Designing an antibody Fv against acyl carrier protein

The target is a bacterial acyl carrier protein.

Target sequence: MSVEDKVKKIIAEKLGVEIDKVVPEASFVDDLGADSLDLVELIMSMEEEFETDISDEVAEKLLTVKDVIDYINSH

Starting antibody Fv: VH: QVQLVQSGAEVKKPGASVKVSCKASGYTFTKYLIHWVRQAPGQGLEWMGYIAHRPHLSEYNQKFKDRVTMTRDTSTSTVYMELSSLRSEDTAVYYCARYSLKESSIDYWGQGTLVTVSS VL: DVVMTQSPLSLPVTLGQPASISCRSSQSLVSRNGNTLLHWFQQRPGQSPRRLIYKVSNRASGVPDRFSGSGSGTDFTLKISRVEAEDVGVYYCSQTVSSRPTFGGGTKVEIK

Modelled complex:
């Protein structure tokens, strides 16, 4: 399963949205309906799945599905 | 061992502000949220809001949103709750409480800080 | 907001006897990933709250096995199989399904 496929699956599961709505341009808050707690949970899920640490500063910049995919692919 | 140690009791006049601190120890500070919950004398528990560290953001109960600010200092593992424009009905014990994302639950509470608002 | 309703408000019990506390929510507490996010807290006189049960039926570390939780959907129960003197206090149910936790009004357990 590709990084993109894994990221989209996690986002769909945690936010309770259909996977076809999880497109790279989608904003977590504006397009996928995430609240503040959802965002914290998403960050922690990505750290666990990809065995990486996401700094406070980076986490604040992860606003779209693409932002997460790009971060995971470059780290 | 997880500990949340709060600042001491405060007596304030109406219209003043109060800033309560909550120092965390015994765990990785940035991996847990901190909620603030207050309890007026003889009353139940009232959620005020929370602060998250990753991403850094806060969400407040609409009742308090124009008067409450939550901040943190990650270098000292401390969160702060400031409540402005105090009224007599703000007299309460204020608790900080750690929230576990894994368990989706508050798991540890601070000892509480009594704030008394009197003229 | 999700409204949490507890009953009874006051529960006098005899030492060694069982106690049962009911909590009802205004909507389902099942999260998007299938967990039921209903929790129980104990507040002994003069103390801060302490977690007893999380996610309906999981006892927190250090909580005696005389405490148990059950329920589903919108109806939940906390049971104490044999009440001890140290169990005096106020018990609160709470939900975390929404980003805004809410609490029941509390049930005061007293020894009669």
């Amino acid at each position: 399963m590709s990084v993109e496929d894994k990221v989209k699956k996690i986002i769909a599961e945690k936010l309770g949205v259909e996977i076809d709505k999880v497109v790279p341009e989608a904003s977590f808050v504006d397009d996928l309906g995430a609240d503040s707690l959802d965002l914290v949970e998403l960050i922690m899920s990505m750290e666990e799945e990809f065995e990486t640490d996401i700094s406070d500063e980076v986490a604040e910049k992860l606003l779209t599905v693409k932002d997460v995919i790009d971060y995971i692919n470059s780290h | 061992q997880v500990q949340l140690v709060q600042s001491g009791a405060e007596v304030k006049k109406p219209g003043a502000s109060v800033k309560v601190s909550c120092k965390a120890s015994g765990y990785t500070f940035t991996k847990y949220l901190i909620h603030w919950v207050r309890q007026a004398p003889g009353q139940g528990l009232e959620w005020m809001g929370y602060i998250a560290h990753r991403p850094h953001l806060s969400e407040y109960n609409q009742k308090f949103k124009d008067r409450v600010t939550m901040t943190r200092d990650t270098s000292t593992s401390t969160v702060y709750m400031e409540l402005s424009s105090l009224r007599s009905e703000d007299t309460a014990v204020y608790y900080c409480a750690r929230y576990s994302l894994k368990e989706s639950s508050i798991d540890y509470w601070g000892q509480g800080t009594l704030v008394t608002v009197s003229s | 907001d999700v409204v949490m309703t507890q009953s009874p408000l006051s529960l006098p019990v005899t030492l060694g006897q069982p106690a049962s506390i009911s909590c009802r929510s205004s909507q389902s507490l099942v999260s998007r990933n299938g967990n039921t996010l209903l929790h129980w807290f104990q507040q002994r006189p003069g103390q801060s709250p302490r977690r007893l049960i999380y996610k309906v039926s999981n006892r927190a570390s250090g909580v005696p096995d005389r405490f148990s939780g059950s329920g589903s959907g919108t109806d939940f129960t906390l049971k104490i199989s044999r009440v001890e003197a140290e169990d005096v206090g106020v018990y609160y149910c709470s939900q975390t399904v929404s980003s805004r936790p809410t609490f029941g009004g509390g049930t005061k357990v007293e020894i009669k």

All structures and binding effects described here are predicted by computation, and none has been measured.

1. The first candidate combines heavy-chain Y50W with light-chain S31G (each chain is numbered sequentially). Y50 lies against target S36 and L37, while S31 has no stable contact. The pair is predicted to bind more tightly and becomes the template for further mutations. W50 also reaches target V40, as heavy-chain A52 and L57 now do, and G31 stays off the target. Covering the valine may help, but neither mutation can be credited alone.

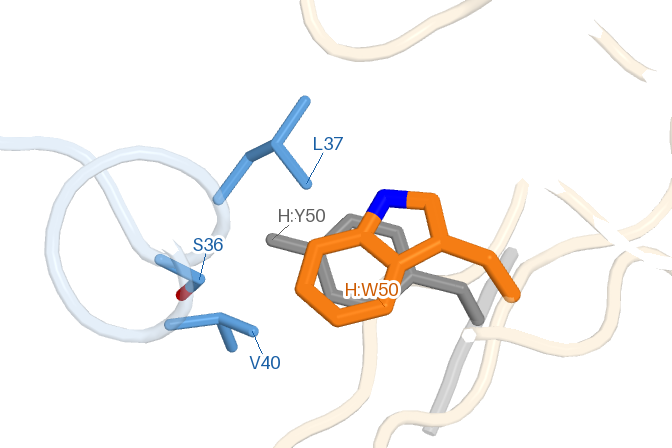
Heavy-chain Y50W near target S36, L37 and V40, with the old side chain gray, the new one orange and target residues blue. The close-ups each come from a single predicted structure, whose polar contacts are dashed; the description keeps to bonds found in a majority of the models.

2. Heavy-chain H53K replaces a histidine that only grazes target D56. Predicted binding is weaker. The lysine finds no firm partner either, and heavy-chain R72 loses its salt bridge to D56, which may account for the cost.

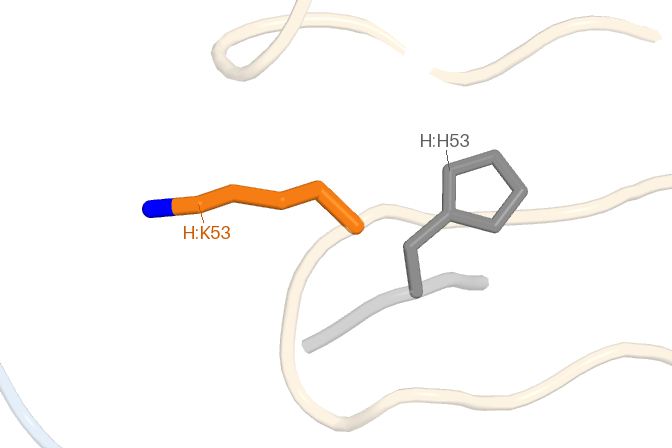
Heavy-chain H53K, with no target residue near enough to draw.

3. Heavy-chain R54G/Y99R changes an arginine that pairs with target E47 and touches S55, and a tyrosine with no persistent contact. This candidate is predicted to bind more weakly. The pose shifts, the G54 backbone hydrogen-bonds to target D56, and R99 pairs with target E41. These bonds apparently do not repay what is lost, though either mutation could be responsible.

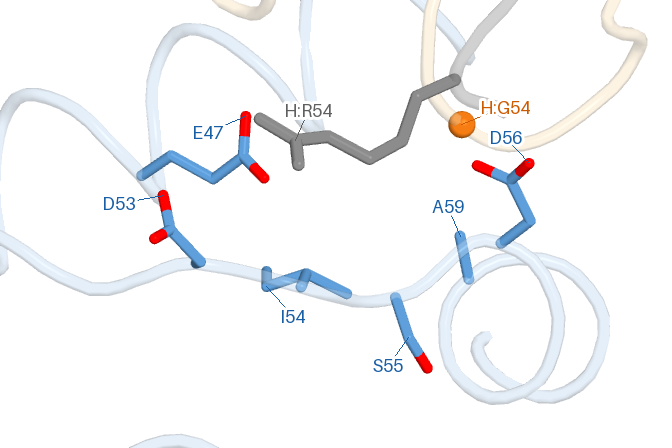
Heavy-chain R54G near target E47, D53 to D56, and A59.

4. Light-chain N33Q lengthens an amide side chain that has no regular target partner. Predicted binding is about the same, so the template stays. Q33 hydrogen-bonds to the backbone of target E13, while heavy-chain L57 leaves target S36. An added hydrogen bond need not bring a net gain.

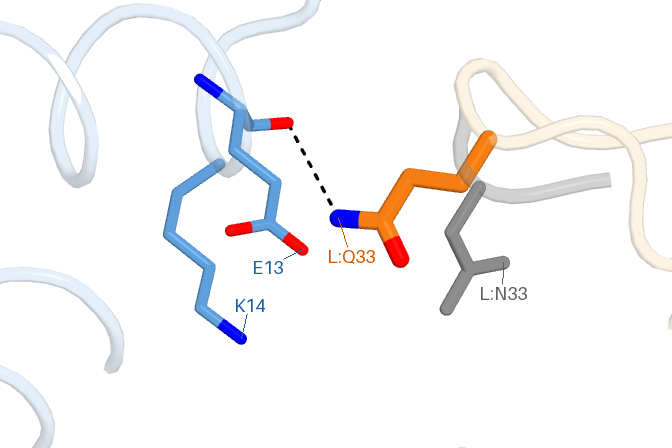
Light-chain N33Q near target E13 and K14.

5. Heavy-chain R54Y puts an aromatic ring where arginine meets target E47 and S55. The candidate is predicted to bind more weakly. Tyrosine rests against target E47 and I54, probably too little packing to replace the salt bridge.

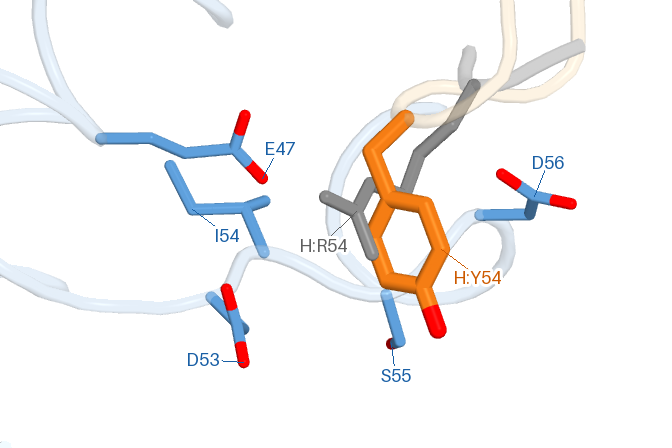
Heavy-chain R54Y near target E47 and D53 to D56.

6. Heavy-chain Y99T shrinks a residue with no lasting hold on the target. Weaker binding is predicted. Threonine makes no stable contact either, so the contacts do not explain the result.

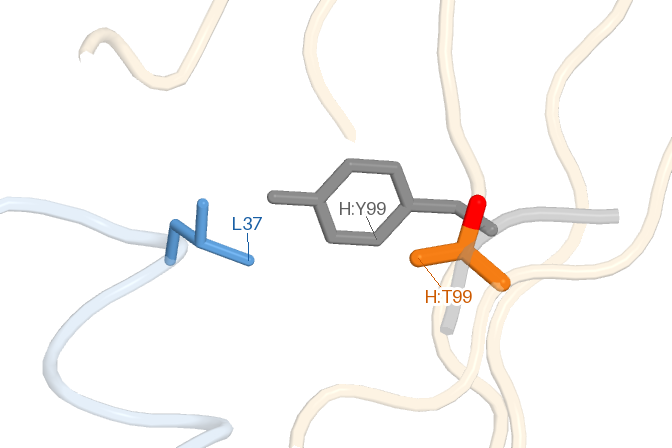
Heavy-chain Y99T near target L37.

7. Heavy-chain R54F again replaces the arginine that engages target E47 and S55. Predicted binding is essentially unchanged, and the template keeps R54. Phenylalanine lies against target I43, E47, I54, S55 and D56. This broader packing seems to roughly balance the missing salt bridge.

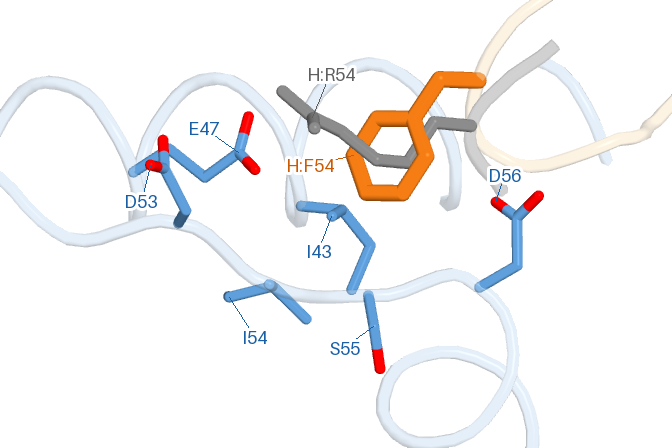
Heavy-chain R54F near target I43, E47 and D53 to D56.

8. Heavy-chain R54W exchanges the same arginine, paired with target E47, for the largest aromatic side chain. It is predicted to bind more tightly and becomes the template. Tryptophan covers target V40, I43, M44, E47, D56 and A59 and hydrogen-bonds to the backbone of I54. Since tyrosine and phenylalanine bring no gain, the likely advantage is the indole's wider hydrophobic reach together with its NH donor.

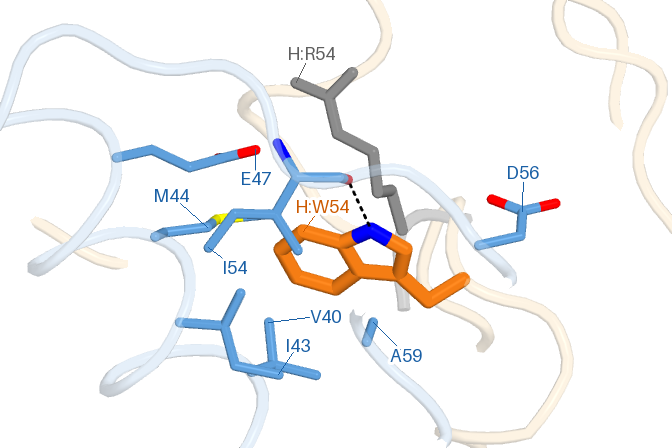
Heavy-chain R54W near target V40, I43, M44, E47, I54, D56 and A59.

9. Light-chain R32S removes an arginine that pairs with target D38, leans on L15 and hydrogen-bonds to the K14 backbone. The candidate is predicted to bind more weakly. Serine merely brushes target K14 and G16, and presumably lacks the length and charge to take over.

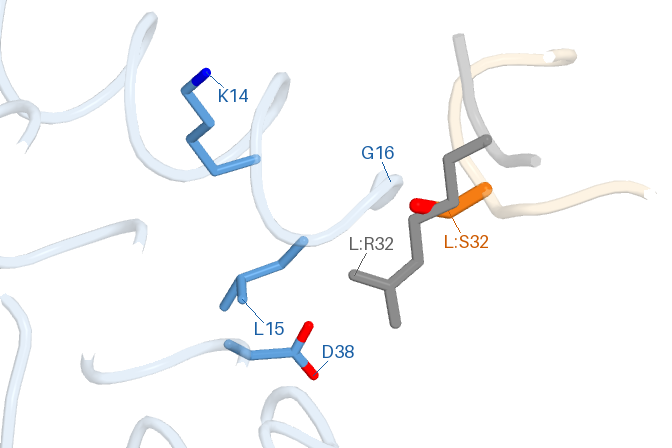
Light-chain R32S near target K14, L15, G16 and D38.

10. Heavy-chain L57W enlarges a leucine seated on target L39 and V40. Predicted binding is much weaker. Tryptophan keeps both and adds target A59, but heavy-chain H56 loses target A59 and E60, and heavy-chain W50 loses target S36. The bulky ring may crowd its neighbours.

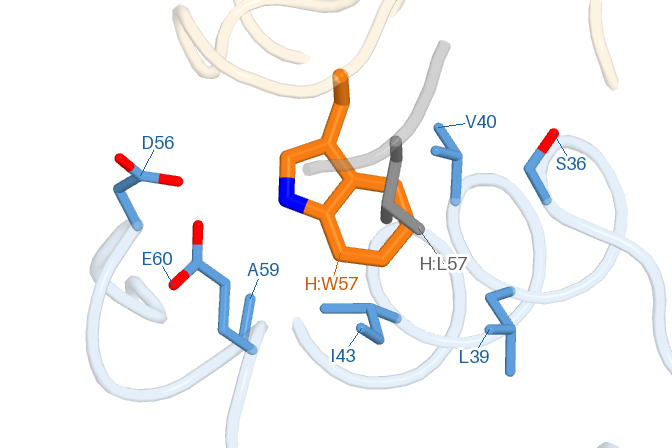
Heavy-chain L57W near target S36, L39, V40, A59 and E60.

11. Heavy-chain L57N comes with light-chain R32K. The leucine touches target L39 and V40, and the arginine holds target K14, L15 and D38. This candidate is predicted to bind far more weakly. N57 retains only V40, while K32 keeps L15 and the D38 salt bridge but loses the backbone hydrogen bond. Poorer hydrophobic cover and lysine's more limited hydrogen bonding may both contribute.

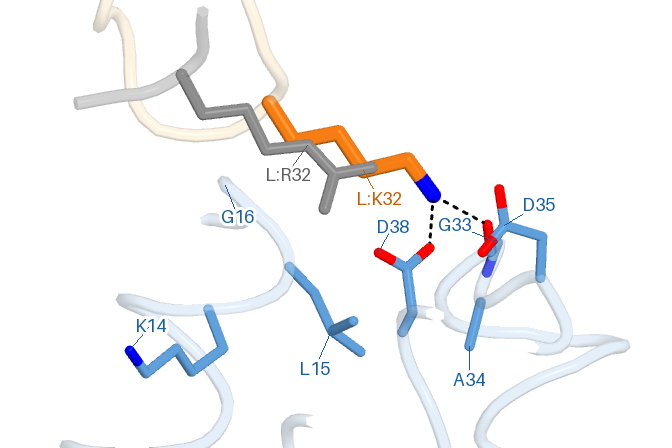
Light-chain R32K near target K14 to G16, G33 to D35, and D38.

12. Heavy-chain H53K and light-chain N33Q now appear together. H53 only skims target M44 and D56, and N33 has no stable contact. The pair is predicted to bind more tightly and becomes the template. K53 forms salt bridges with target E47 and D53, and Q33 hydrogen-bonds to target E41. Neither helps singly on the earlier template, where heavy-chain R54 occupies E47. Replacing that arginine plausibly frees the acid for lysine, although the two mutations are not separated here.

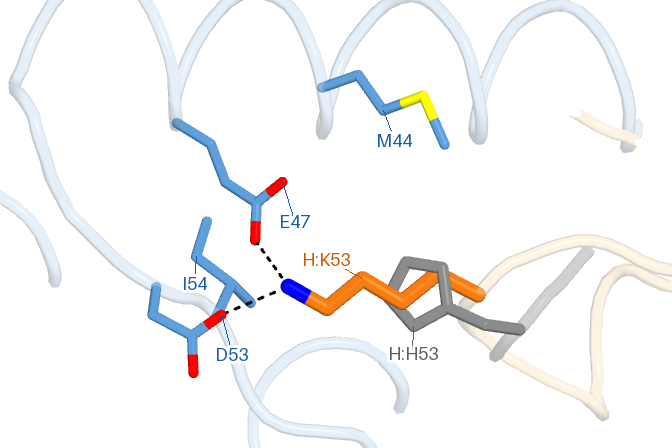
Heavy-chain H53K near target M44, E47, D53 and I54.

13. Heavy-chain A52M is paired with light-chain R32Y. A52 touches target V40, while R32 bridges to target D38 and bonds to the backbones of L15 and G33. Binding is predicted to weaken. M52 adds target M44, but Y32 simply rests on target L15 and G16, and light-chain Q33 loses its bond to target E41. The missing polar contacts are a likely cause, and the methionine's own effect is unknown.

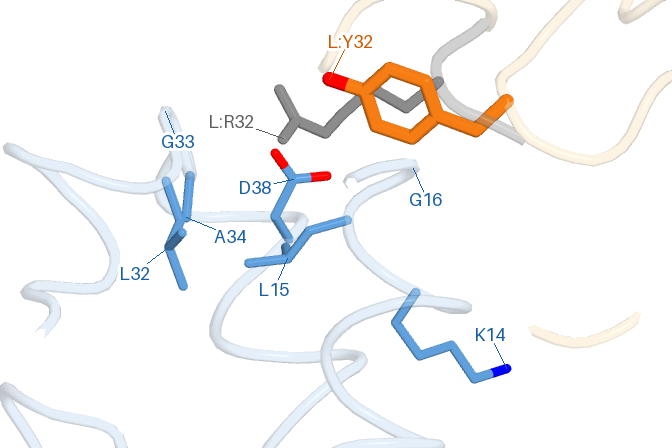
Light-chain R32Y near target K14 to G16, L32 to A34, and D38.

14. Heavy-chain W50Y/W54N replaces two tryptophans. W50 covers target S36, L37 and V40, while W54 spans the patch around target I43 and M44 and bonds to the I54 backbone. The candidate is predicted to bind much more weakly. Y50 makes only glancing contact with S36 and L37, and N54 offers just a hydrogen bond to target D56. Lost hydrophobic burial probably explains the drop.

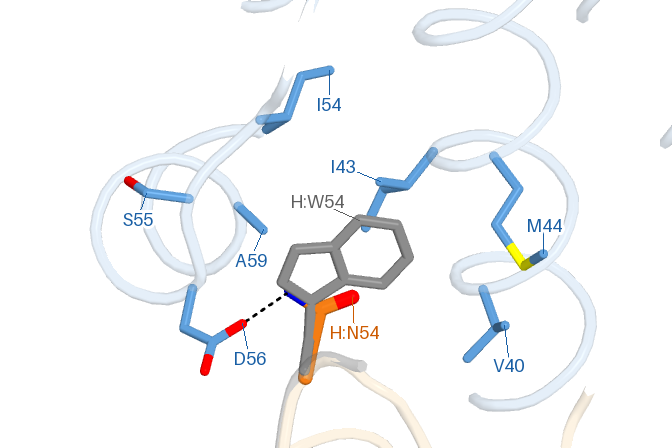
Heavy-chain W54N near target V40, I43, M44, I54 to D56, and A59.

15. Heavy-chain W50Y alone changes the ring lying over target S36, L37 and V40. It is predicted to bind more tightly and becomes the template. Y50 sits against L37 and hydrogen-bonds to its backbone, and heavy-chain E59 gains a hydrogen bond to target S36. These bonds may outweigh the lost V40 contact. The comparison points to W54N as the damaging mutation in candidate 14. It also suggests that the gain in candidate 1 either depends on context or comes from light-chain S31G.

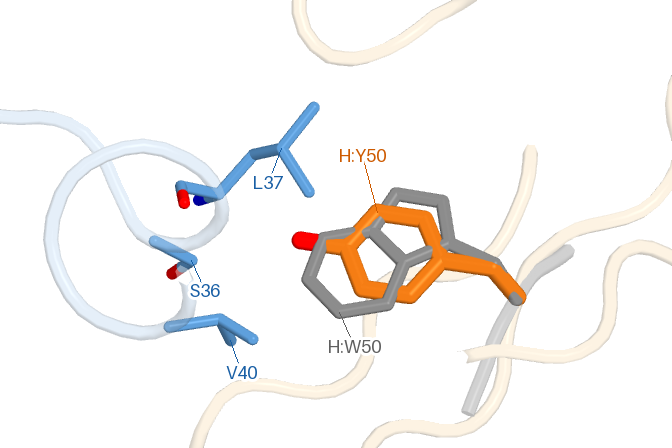
Heavy-chain W50Y near target S36, L37 and V40.

16. Heavy-chain L57W is tried on this template, where leucine contacts target S36, L39 and V40. The candidate is predicted to bind more weakly. Tryptophan keeps these partners and adds target I43 and A59, so the contacts alone give no reason. Strain from its bulk would fit both this result and candidate 10.

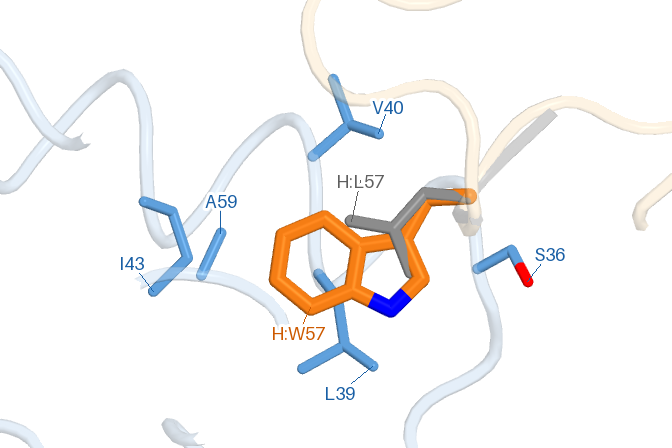
Heavy-chain L57W near target S36, L39, V40, I43 and A59.

Candidate 15 is the best design overall and is predicted to bind far more tightly than the start, with a confidently modelled interface. It carries heavy-chain H53K/R54W and light-chain S31G/N33Q, with heavy-chain position 50 back at tyrosine.

Final sequence: VH: QVQLVQSGAEVKKPGASVKVSCKASGYTFTKYLIHWVRQAPGQGLEWMGYIAKWPHLSEYNQKFKDRVTMTRDTSTSTVYMELSSLRSEDTAVYYCARYSLKESSIDYWGQGTLVTVSS VL: DVVMTQSPLSLPVTLGQPASISCRSSQSLVGRQGNTLLHWFQQRPGQSPRRLIYKVSNRASGVPDRFSGSGSGTDFTLKISRVEAEDVGVYYCSQTVSSRPTFGGGTKVEIK

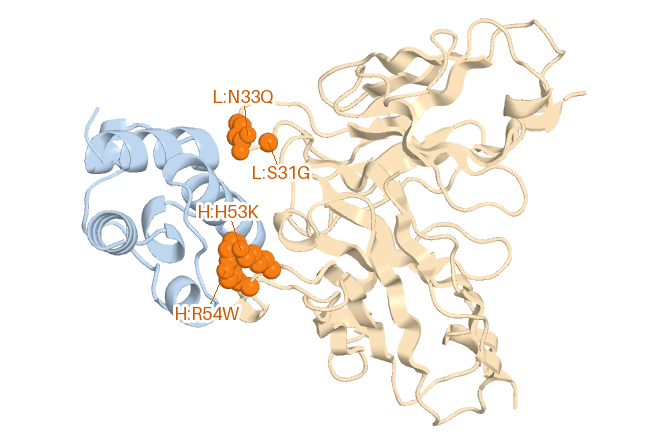
The final complex, with the target pale blue, the antibody pale orange and side chains that differ from the start as orange spheres.

The predictions favor a binder that covers the target's hydrophobic helical surface, from L37 to M44, and meets the surrounding acids with positive charge. Heavy-chain position 54 does best with tryptophan, which combines broad packing with a backbone hydrogen bond. With that in place, heavy-chain Y50 suits target L37, and heavy-chain K53 and light-chain Q33 are favored as a pair, the lysine facing target E47 and D53 and the glutamine facing E41. Heavy-chain position 57 prefers the moderate hydrophobic bulk of leucine, and light-chain position 32 prefers arginine, which engages target D38 and the nearby backbone together.

The predictions argue against tryptophan at heavy-chain 57, threonine in place of heavy-chain Y99, small residues at heavy-chain 54, and giving up light-chain R32. They also favor judging each mutation alongside its neighbours, because a charged or polar side chain seems to pay only when a suitable partner is free and within reach.